The target is the catalytic domain of a dual specificity phosphatase from Planctomycetia.

Target sequence: MRRLPGCSLWLGHAGDARDVPALRAAGIEAVVELAIDEAPAALPRDLARGRFPLVDGAGNPPWLLRAAVDMVALSLRANVPTLVCCGAGMSRTPAVAGAAIAMVLGCSPDEALAIAVEGGPADVSPNLWRDLSVLLDGGTGDVPDSGLGP

Starting minibinder sequence: QIIKDPEMSGFEILALAFAEVLERGSARPRGEDSPLVVEPEMDIDRVSPRFRRLVEDVARLARQ

The two are predicted to dock like this:
């Protein structure tokens, strides 16, 4: 897994979610699992977990995409050290992280995706990214600033 | 009940799930009243203080 520059977000694969000693050494407090095709990791109950089972491509329900993006965006705003992971960490992980970065920073979706893929392996599904970009243009579940800290 | 509504925002979905976790005092909802596909699994009394505060703030905003 790798930490994105200047924030509390870590990107990884399903194996990273199973390596509890590494999660603790990195100071991870929450794990966001995105892969429908991966079994839930056996996490200690003192680590927060959100599971949003996405397919790697088109056809994810918009409400599920919105929930996954908003969970990561909330963690970013609250400075919660968070691992986002999927199967290989190359498509769903950077796509959802990028969408959350775009929401939090207010930059373009493509600029946010460039931040999410920098320094790591990436092969983001174009259809998944298009679906996420559509949600960003449509105002994906506006995260209130005043109620959620920093 | 938590409802899978295609028109609900991601924030609303999470807020309902978090309110359920706080009301029950712990852990994952079991499947009995299980409309929620998003399943945050945690022991709310053991997660980090930062994350617990996030859960509480989100759940509070949902009640407005």
């Amino acid at each position: 897994m790798r930490r994105l520059p200047g924030c509390s977000l870590w990107l990884g694969h399903a194996g990273d979610a199973r390596d509890v000693p590494a999660l603790r050494a990195a100071g991870i407090e929450a794990v966001v699992e995105l892969a429908i095709d991966e079994a839930p990791a056996a996490l200690p109950r003192d680590l927060a977990r959100g599971r949003f089972p996405l397919v790697d491509g088109a056809g994810n329900p918009p409400w599920l995409l919105r929930a996954a993006v908003d969970m990561v965006a909330l963690s970013l705003r609250a400075n919660v050290p968070t691992l986002v992971c999927c199967g290989a960490g190359m498509s769903r992980t950077p796509a959802v992280a990028g969408a959350a970065i775009a929401m939090v920073l207010g930059c373009s979706p493509d600029e946010a995706l460039a931040i999410a893929v920098e320094g790591g392996p990436a092969d983001v599904s174009p259809n998944l990214w298009r679906d996420l970009s559509v949600l960003l243009d449509g105002g994906t579940g506006d995260v209130p600033d005043s109620g959620l800290g920093p | 009940q938590i409802i899978k509504d295609p028109e609900m925002s991601g924030f609303e979905i999470l807020a309902l799930a978090f309110a359920e976790v706080l009301e029950r005092g712990s852990a994952r909802p079991r499947g009995e009243d299980s409309p929620l596909v998003v399943e945050p699994e945690m022991d709310i009394d053991r997660v980090s203080p930062r994350f617990r505060r996030l859960v509480e703030d989100v759940a509070r905003l949902a009640r407005q």

All structures and binding outcomes here are computed predictions, and none has been measured in an experiment.

## Mutant 1: Val37→Glu

Problem: Val37, in a binder loop, only grazes target Arg51. Hypothetically, would Val37→Glu make binding worse or better?

Solution: Worse, by prediction. The mutant cannot be placed reliably on the target, so there are no new contacts to explain the decline. The starting design remains the baseline.

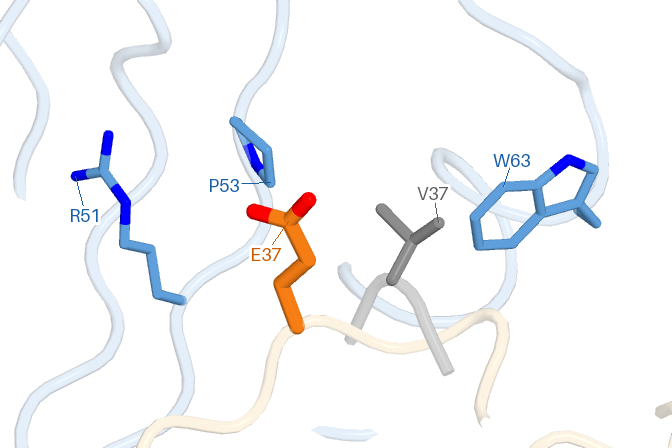
Val37→Glu beside target Arg51, Pro53 and Trp63, with the old side chain gray, the new one orange and target residues blue. These views use one predicted model apiece and draw its polar contacts as dashes; some don't hold up in repeat predictions, and the text doesn't count them.

## Mutant 2: Gly10→Glu

Problem: Gly10, in the binder's first helix, lies lightly against target Arg66, Ala67 and Asp70. What would you anticipate for binding from Gly10→Glu?

Solution: A predicted decline, so glycine stays. No dependable complex emerges, but glutamate may be too large for a spot so near the target helix, and Asp70 could repel it.

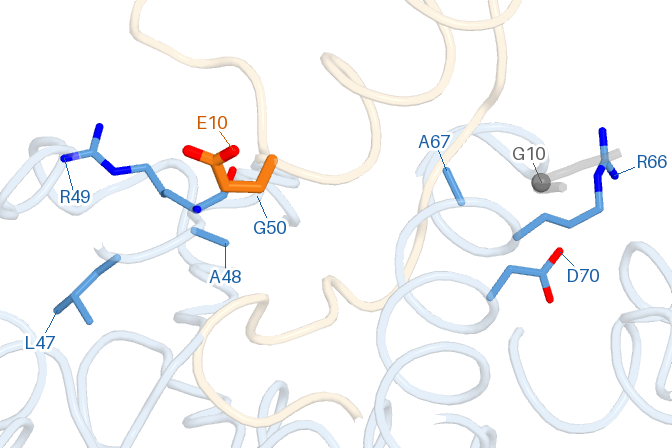
Gly10→Glu overlaid on the baseline's pose, with target residues including Arg66, Ala67 and Asp70.

## Mutant 3: Glu39→Gln

Problem: Glu39, on the binder's strand, brushes target Arg49, Gly50 and Arg51. Is the Glu39→Gln mutant a weaker or stronger partner?

Solution: Apparently neither, as modelled, and the baseline stands. Glutamine keeps only a faint contact with Arg51, suggesting that the negative charge contributes little in this design.

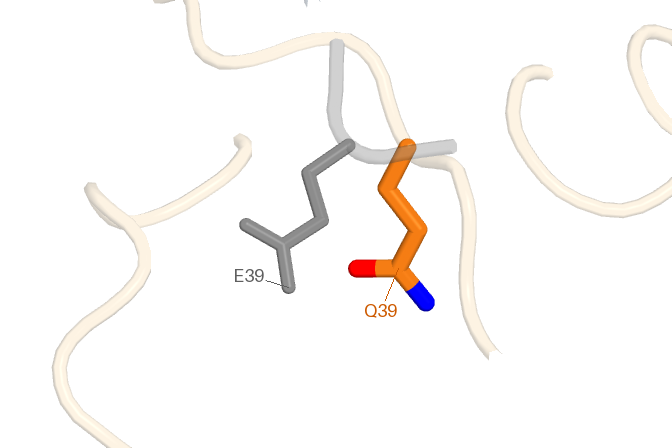
Glu39→Gln, with no target residue near enough to be drawn.

## Mutant 4: Arg50→Glu

Problem: Arg50, in the binder's second helix, forms a salt bridge with target Glu29, hydrogen-bonds to the backbone of Asn79 and rests on Pro81. Is Arg50→Glu favourable for binding?

Solution: No, it is predicted to be unfavourable, and arginine is kept. The mutant finds no convincing placement. Reversing the charge probably turns attraction to Glu29 into repulsion.

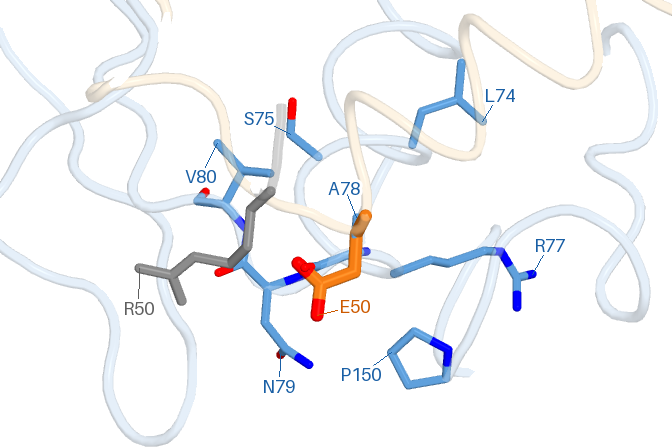
Arg50→Glu overlaid on the baseline's pose, with target residues including Ala78, Asn79 and Val80.

## Mutant 5: Leu61→Phe

Problem: Leu61, late in the binder's second helix, sits against target Leu148. Is the Leu61→Phe mutant predicted to bind more strongly?

Solution: No, it is predicted to bind more weakly, and leucine stays. The modelled complex is too uncertain to show why, though a rigid ring may fit poorly where leucine sits.

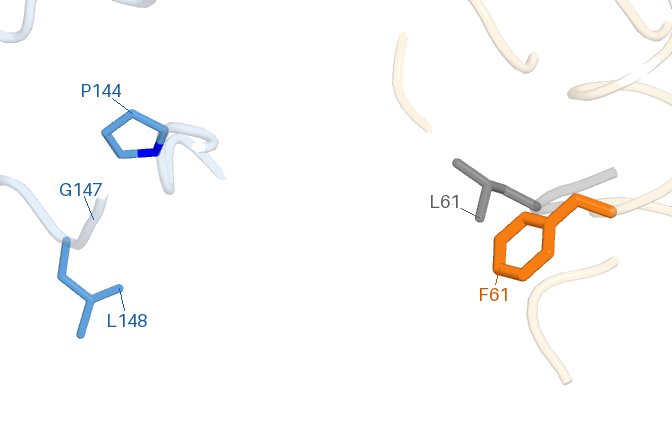
Leu61→Phe with target Pro144, Gly147 and Leu148.

## Mutant 6: Arg50→Leu

Problem: Binder Arg50 engages target Glu29, Asn79 and Pro81. How does Arg50→Leu affect the thermodynamic favourability of binding?

Solution: It goes down in the prediction, leaving the baseline unchanged. No trustworthy bound arrangement results. Since both leucine and glutamate fare worse, the likely common cause is the loss of arginine's salt bridge and hydrogen bond.

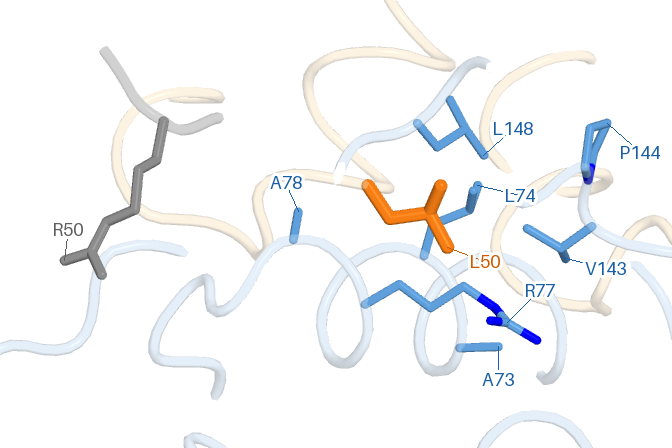
Arg50→Leu overlaid on the baseline's pose, with target residues including Leu74, Arg77 and Ala78.

## Mutant 7: Phe11→Ile

Problem: Phe11, in the binder's first helix, makes a backbone hydrogen bond to target Asp70 and leans on Pro144. Would Phe11→Ile make binding worse or better?

Solution: Better, by prediction, and this becomes the baseline. Ile11 keeps the hydrogen bond and settles against target Asp70 and Leu74, so a compact branched side chain may suit this helix better than a ring. Elsewhere, binder Val37 gains contact with target Pro53 and Leu64, while binder Leu54 leaves target Ala78.

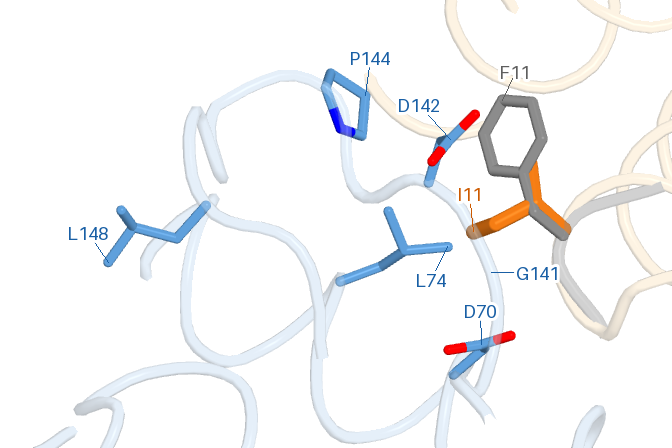
Phe11→Ile with target residues including Asp70, Leu74 and Pro144.

## Mutant 8: Pro40→Phe

Problem: Pro40, on the binder's strand, scarcely reaches target Arg49 and Gly50. If you tried Pro40→Phe, what outcome would you anticipate?

Solution: A large predicted improvement, which is carried forward. Phe40 nestles against target Gly50, Phe52 and Met71, probably covering a hydrophobic patch that proline leaves open. Binder Arg46 also gains a salt bridge to target Asp46, while binder Val37 gives up its recent packing.

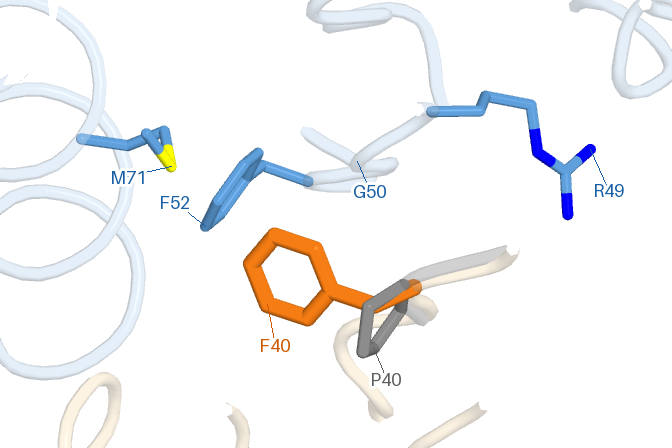
Pro40→Phe with target Arg49, Gly50, Phe52 and Met71.

## Mutant 9: Ser48→Tyr

Problem: Ser48, in a binder loop, touches target Glu29 and hydrogen-bonds to it. Is the Ser48→Tyr mutant a weaker or stronger partner?

Solution: Far weaker, as modelled, so serine stays. Tyrosine holds no lasting contact with the target. Binder Glu41 and Met42 also lose polar links to target Arg45, and binder Val47 comes off target Ala48. The bulky ring likely displaces a loop that serine lets lie close.

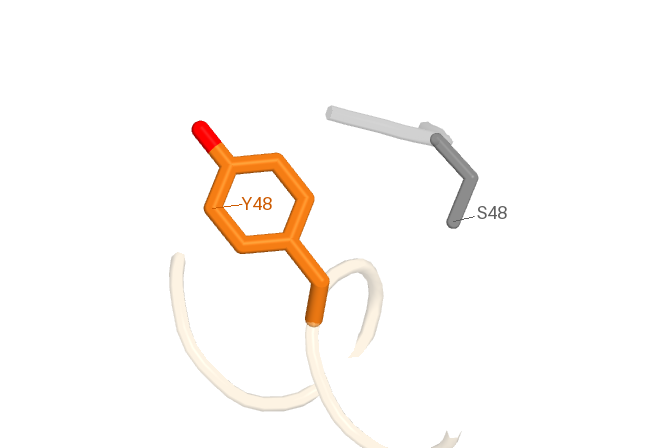
Ser48→Tyr with the old binder overlaid on the new pose and no target residue near enough to be drawn.

## Mutant 10: Gly31→Pro

Problem: Gly31, in a binder loop, just skims target Trp63. Could you say whether Gly31→Pro is favourable for binding?

Solution: It is predicted to be neutral, and the baseline is unchanged. Proline does lie against the Trp63 ring, but that added contact seems insufficient to matter here.

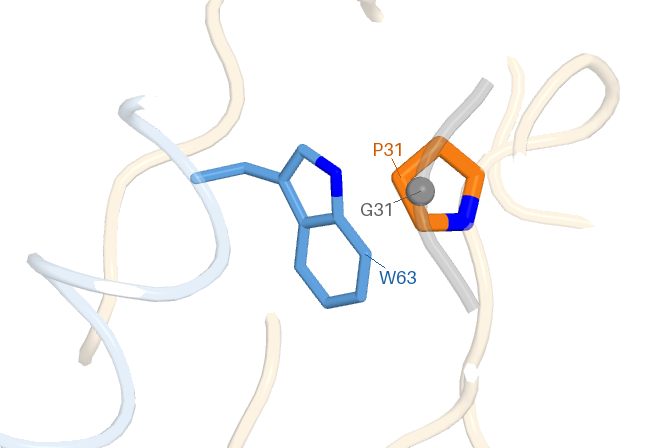
Gly31→Pro with target Trp63.

## Mutant 11: Ile13→Ala

Problem: Ile13, in the binder's first helix, fits against target Trp63 and Ala67. Is the Ile13→Ala mutant predicted to bind more strongly?

Solution: No, weaker binding is expected, and isoleucine stays. Alanine loses Trp63 and hardly reaches Ala67. Less hydrophobic surface is probably buried, and a new contact between binder Glu39 and target Arg51 does not make up for it.

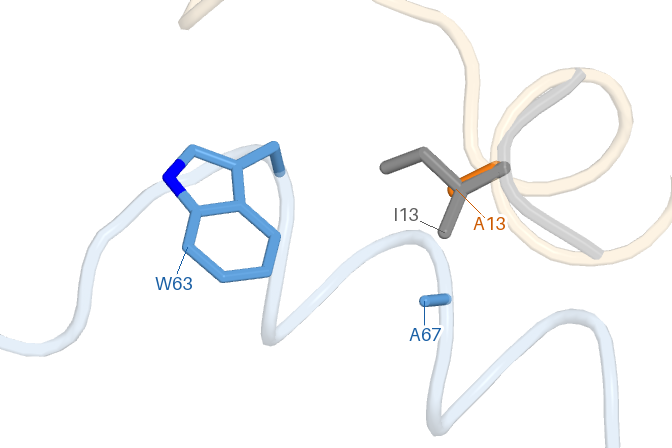
Ile13→Ala with target Trp63 and Ala67.

## Mutant 12: Leu36→Val/Val47→Ile

Problem: In the binder's loops, Leu36 contacts target Pro61, and Val47 contacts target Asp46 and Ala48. How does Leu36→Val/Val47→Ile affect the favourability of binding?

Solution: It goes up in the prediction, and both substitutions join the baseline. Val36 now meets target Pro53 and Leu64, while Ile47 keeps the same partners with a larger side chain. Binder Glu41 loses its salt bridge to target Arg45 and its packing against Arg49. A closer hydrophobic fit may outweigh those losses, but neither substitution can be credited alone.

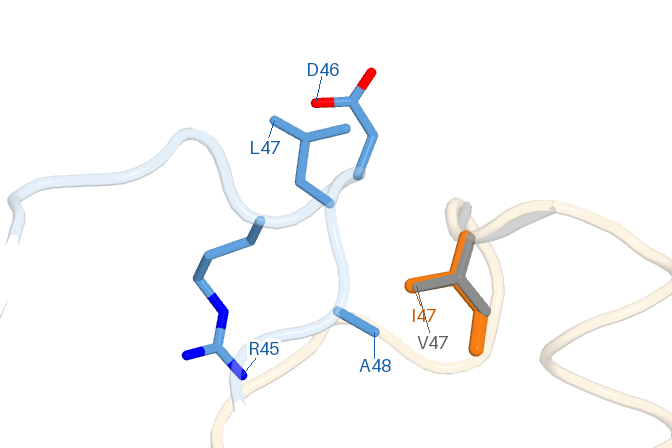
Val47→Ile with target Arg45, Asp46, Leu47 and Ala48.

## Mutant 13: Phe40→Gln/Asp43→Gln

Problem: Binder Phe40 covers target Gly50, Phe52 and Met71. Asp43, in the following binder loop, lies against target Arg45, their backbones hydrogen-bonded. Would Phe40→Gln/Asp43→Gln make binding worse or better?

Solution: Far worse, by prediction, and neither is kept. The binder has no reliable position on the target. Losing the ring is a plausible cause, given the effect of Pro40→Phe, although the substitution at 43 may contribute.

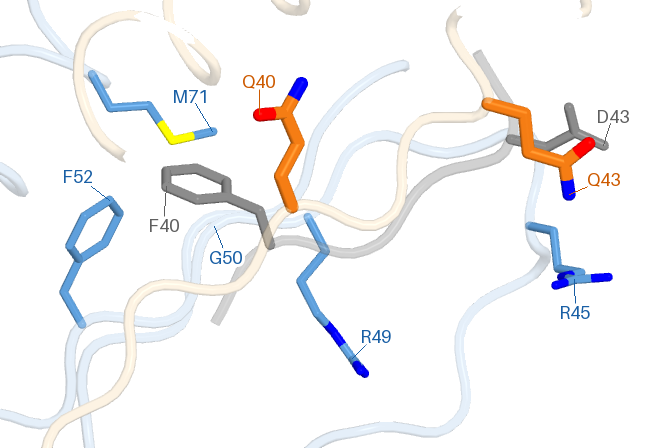
Phe40→Gln/Asp43→Gln with target Arg45, Arg49, Gly50, Phe52 and Met71.

## Mutant 14: Lys4→Ile/Gly31→Pro

Problem: In the baseline's loops, Lys4 has no consistent target contact and Gly31 grazes target Trp63. What would you anticipate from Lys4→Ile/Gly31→Pro?

Solution: A predicted improvement, and both are carried forward. Ile4 and Pro31 press against Trp63, and binder Val36 joins them as binder Ile3 withdraws. Surrounding the ring with nonpolar side chains probably helps. Gly31→Pro alone is neutral on an earlier baseline, which points to Ile4 or the combination, but Ile4 is never tested separately.

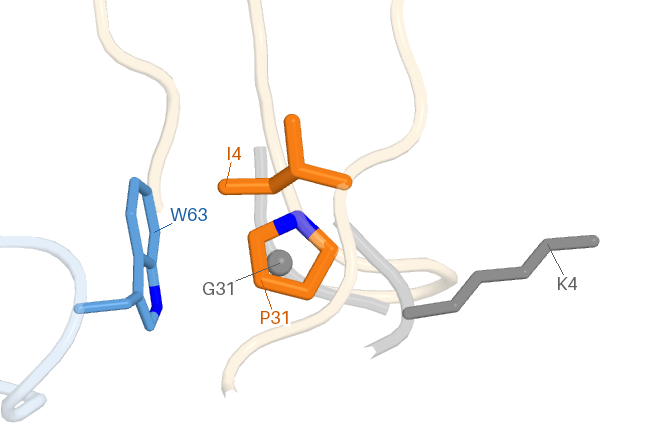
Lys4→Ile/Gly31→Pro with target Trp63.

## Mutant 15: Leu14→Val/Met42→Asp

Problem: Leu14, in the binder's first helix, contacts target Phe52, Asp70 and Met71, while Met42, in a binder loop, rests on target Ala48. Is the Leu14→Val/Met42→Asp mutant a weaker or stronger partner?

Solution: Far weaker, as modelled, so the baseline stands. Val14 meets target Ala67, Met71 and Leu74 but misses Phe52, and Asp42 only brushes Arg45 and Ala48. Despite some new contacts elsewhere, binder Pro31 and Val36 both lose target Trp63. Shortening one hydrophobic side chain and charging another may shift the whole interface, though their effects cannot be separated.

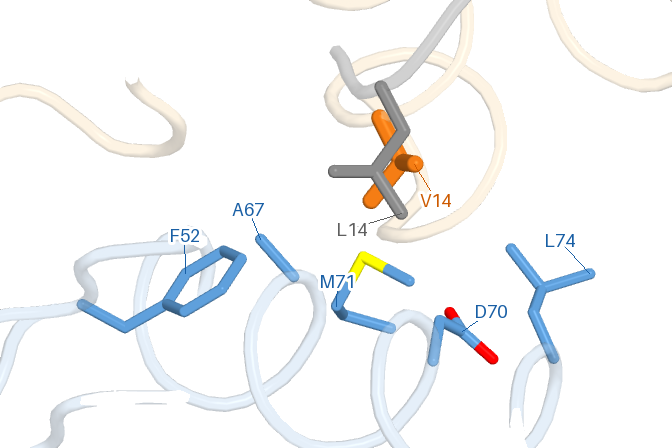
Leu14→Val with target Phe52, Ala67, Asp70, Met71 and Leu74.

## Mutant 16: Ser9→Lys/Val37→Glu

Problem: In the binder's loops, Ser9 skims target Arg66, and Val37 skims target Arg51 and Pro53. Is Ser9→Lys/Val37→Glu favourable for binding?

Solution: It is predicted to be neither favourable nor harmful, and is not adopted. Lys9 stays at the edge of Arg66, and Glu37 grazes Arg51, Pro53 and Trp63. Binder Glu39 gains packing while binder Ile11 and Val36 lose some. The contacts do not explain why Glu37 is tolerated here but not in the starting design.

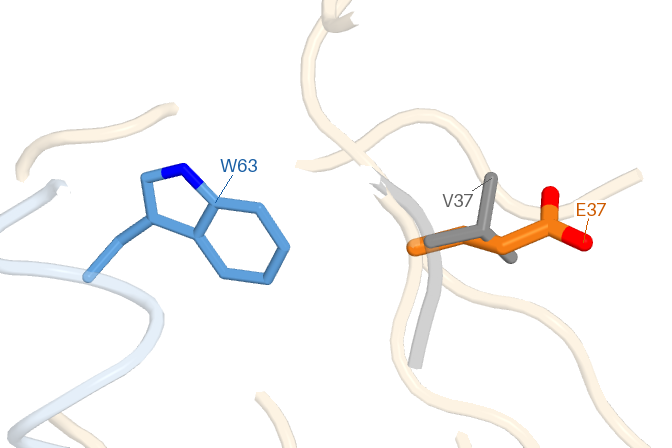
Val37→Glu with target Trp63.

## Mutant 17: Arg46→Asn

Problem: Arg46, in a binder loop, lies against target Asp46. Is the Arg46→Asn mutant predicted to bind more strongly?

Solution: No, predicted binding is comparable, and arginine stays. Asparagine makes only slight contact with target Asp46, suggesting that this pairing carries little of the interface.

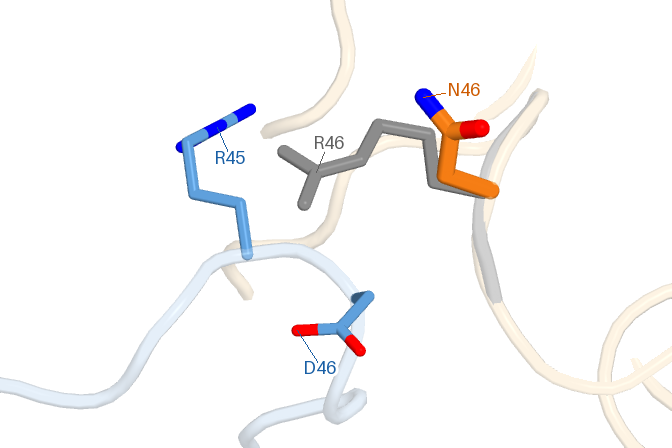
Arg46→Asn with target Arg45 and Asp46.

## What the target wants

The best design is mutant 14, which carries Lys4→Ile/Phe11→Ile/Gly31→Pro/Leu36→Val/Pro40→Phe/Val47→Ile. It is predicted to bind far better than the start, with a confidently modelled interface.

Final sequence: QIIIDPEMSGIEILALAFAEVLERGSARPRPEDSPVVVEFEMDIDRISPRFRRLVEDVARLARQ

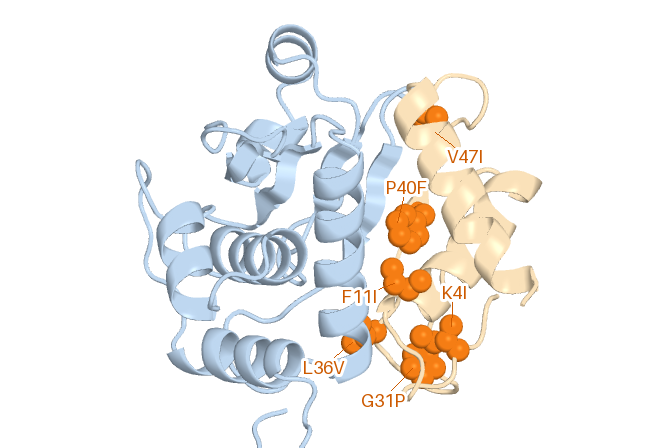
The final complex, with the target pale blue, the binder pale orange and side chains that differ from the start as orange spheres.

The predictions favour a hydrophobic centre over target Phe52 and Met71, supplied by an aromatic ring at binder position 40 together with Leu14. Beside it, binder Ile11 and Ile13 lay branched side chains along the target helix, while Ile4, Pro31 and Val36 gather around target Trp63. Binder Met42, Ile47 and Phe51 give nonpolar cover to target Ala48.

Polar contacts border this core. Binder Glu39, Glu41 and Asp43 pair backbone to backbone with target Arg51, Arg49 and Arg45. At target Glu29, the predictions favour a small hydrogen-bonding serine at binder position 48 and a positive arginine at 50.

The binder changes to avoid, on these predictions, are glutamate at 10, alanine at 13, aromatic bulk at 48 or 61, and an acidic or nonpolar residue at 50. The paired substitutions that remove Phe40 and Asp43, or Leu14 and Met42, are strongly disfavoured. Positions 39 and 46 tolerate the neutral amides tried, whereas the effect of glutamate at 37 depends on the rest of the design.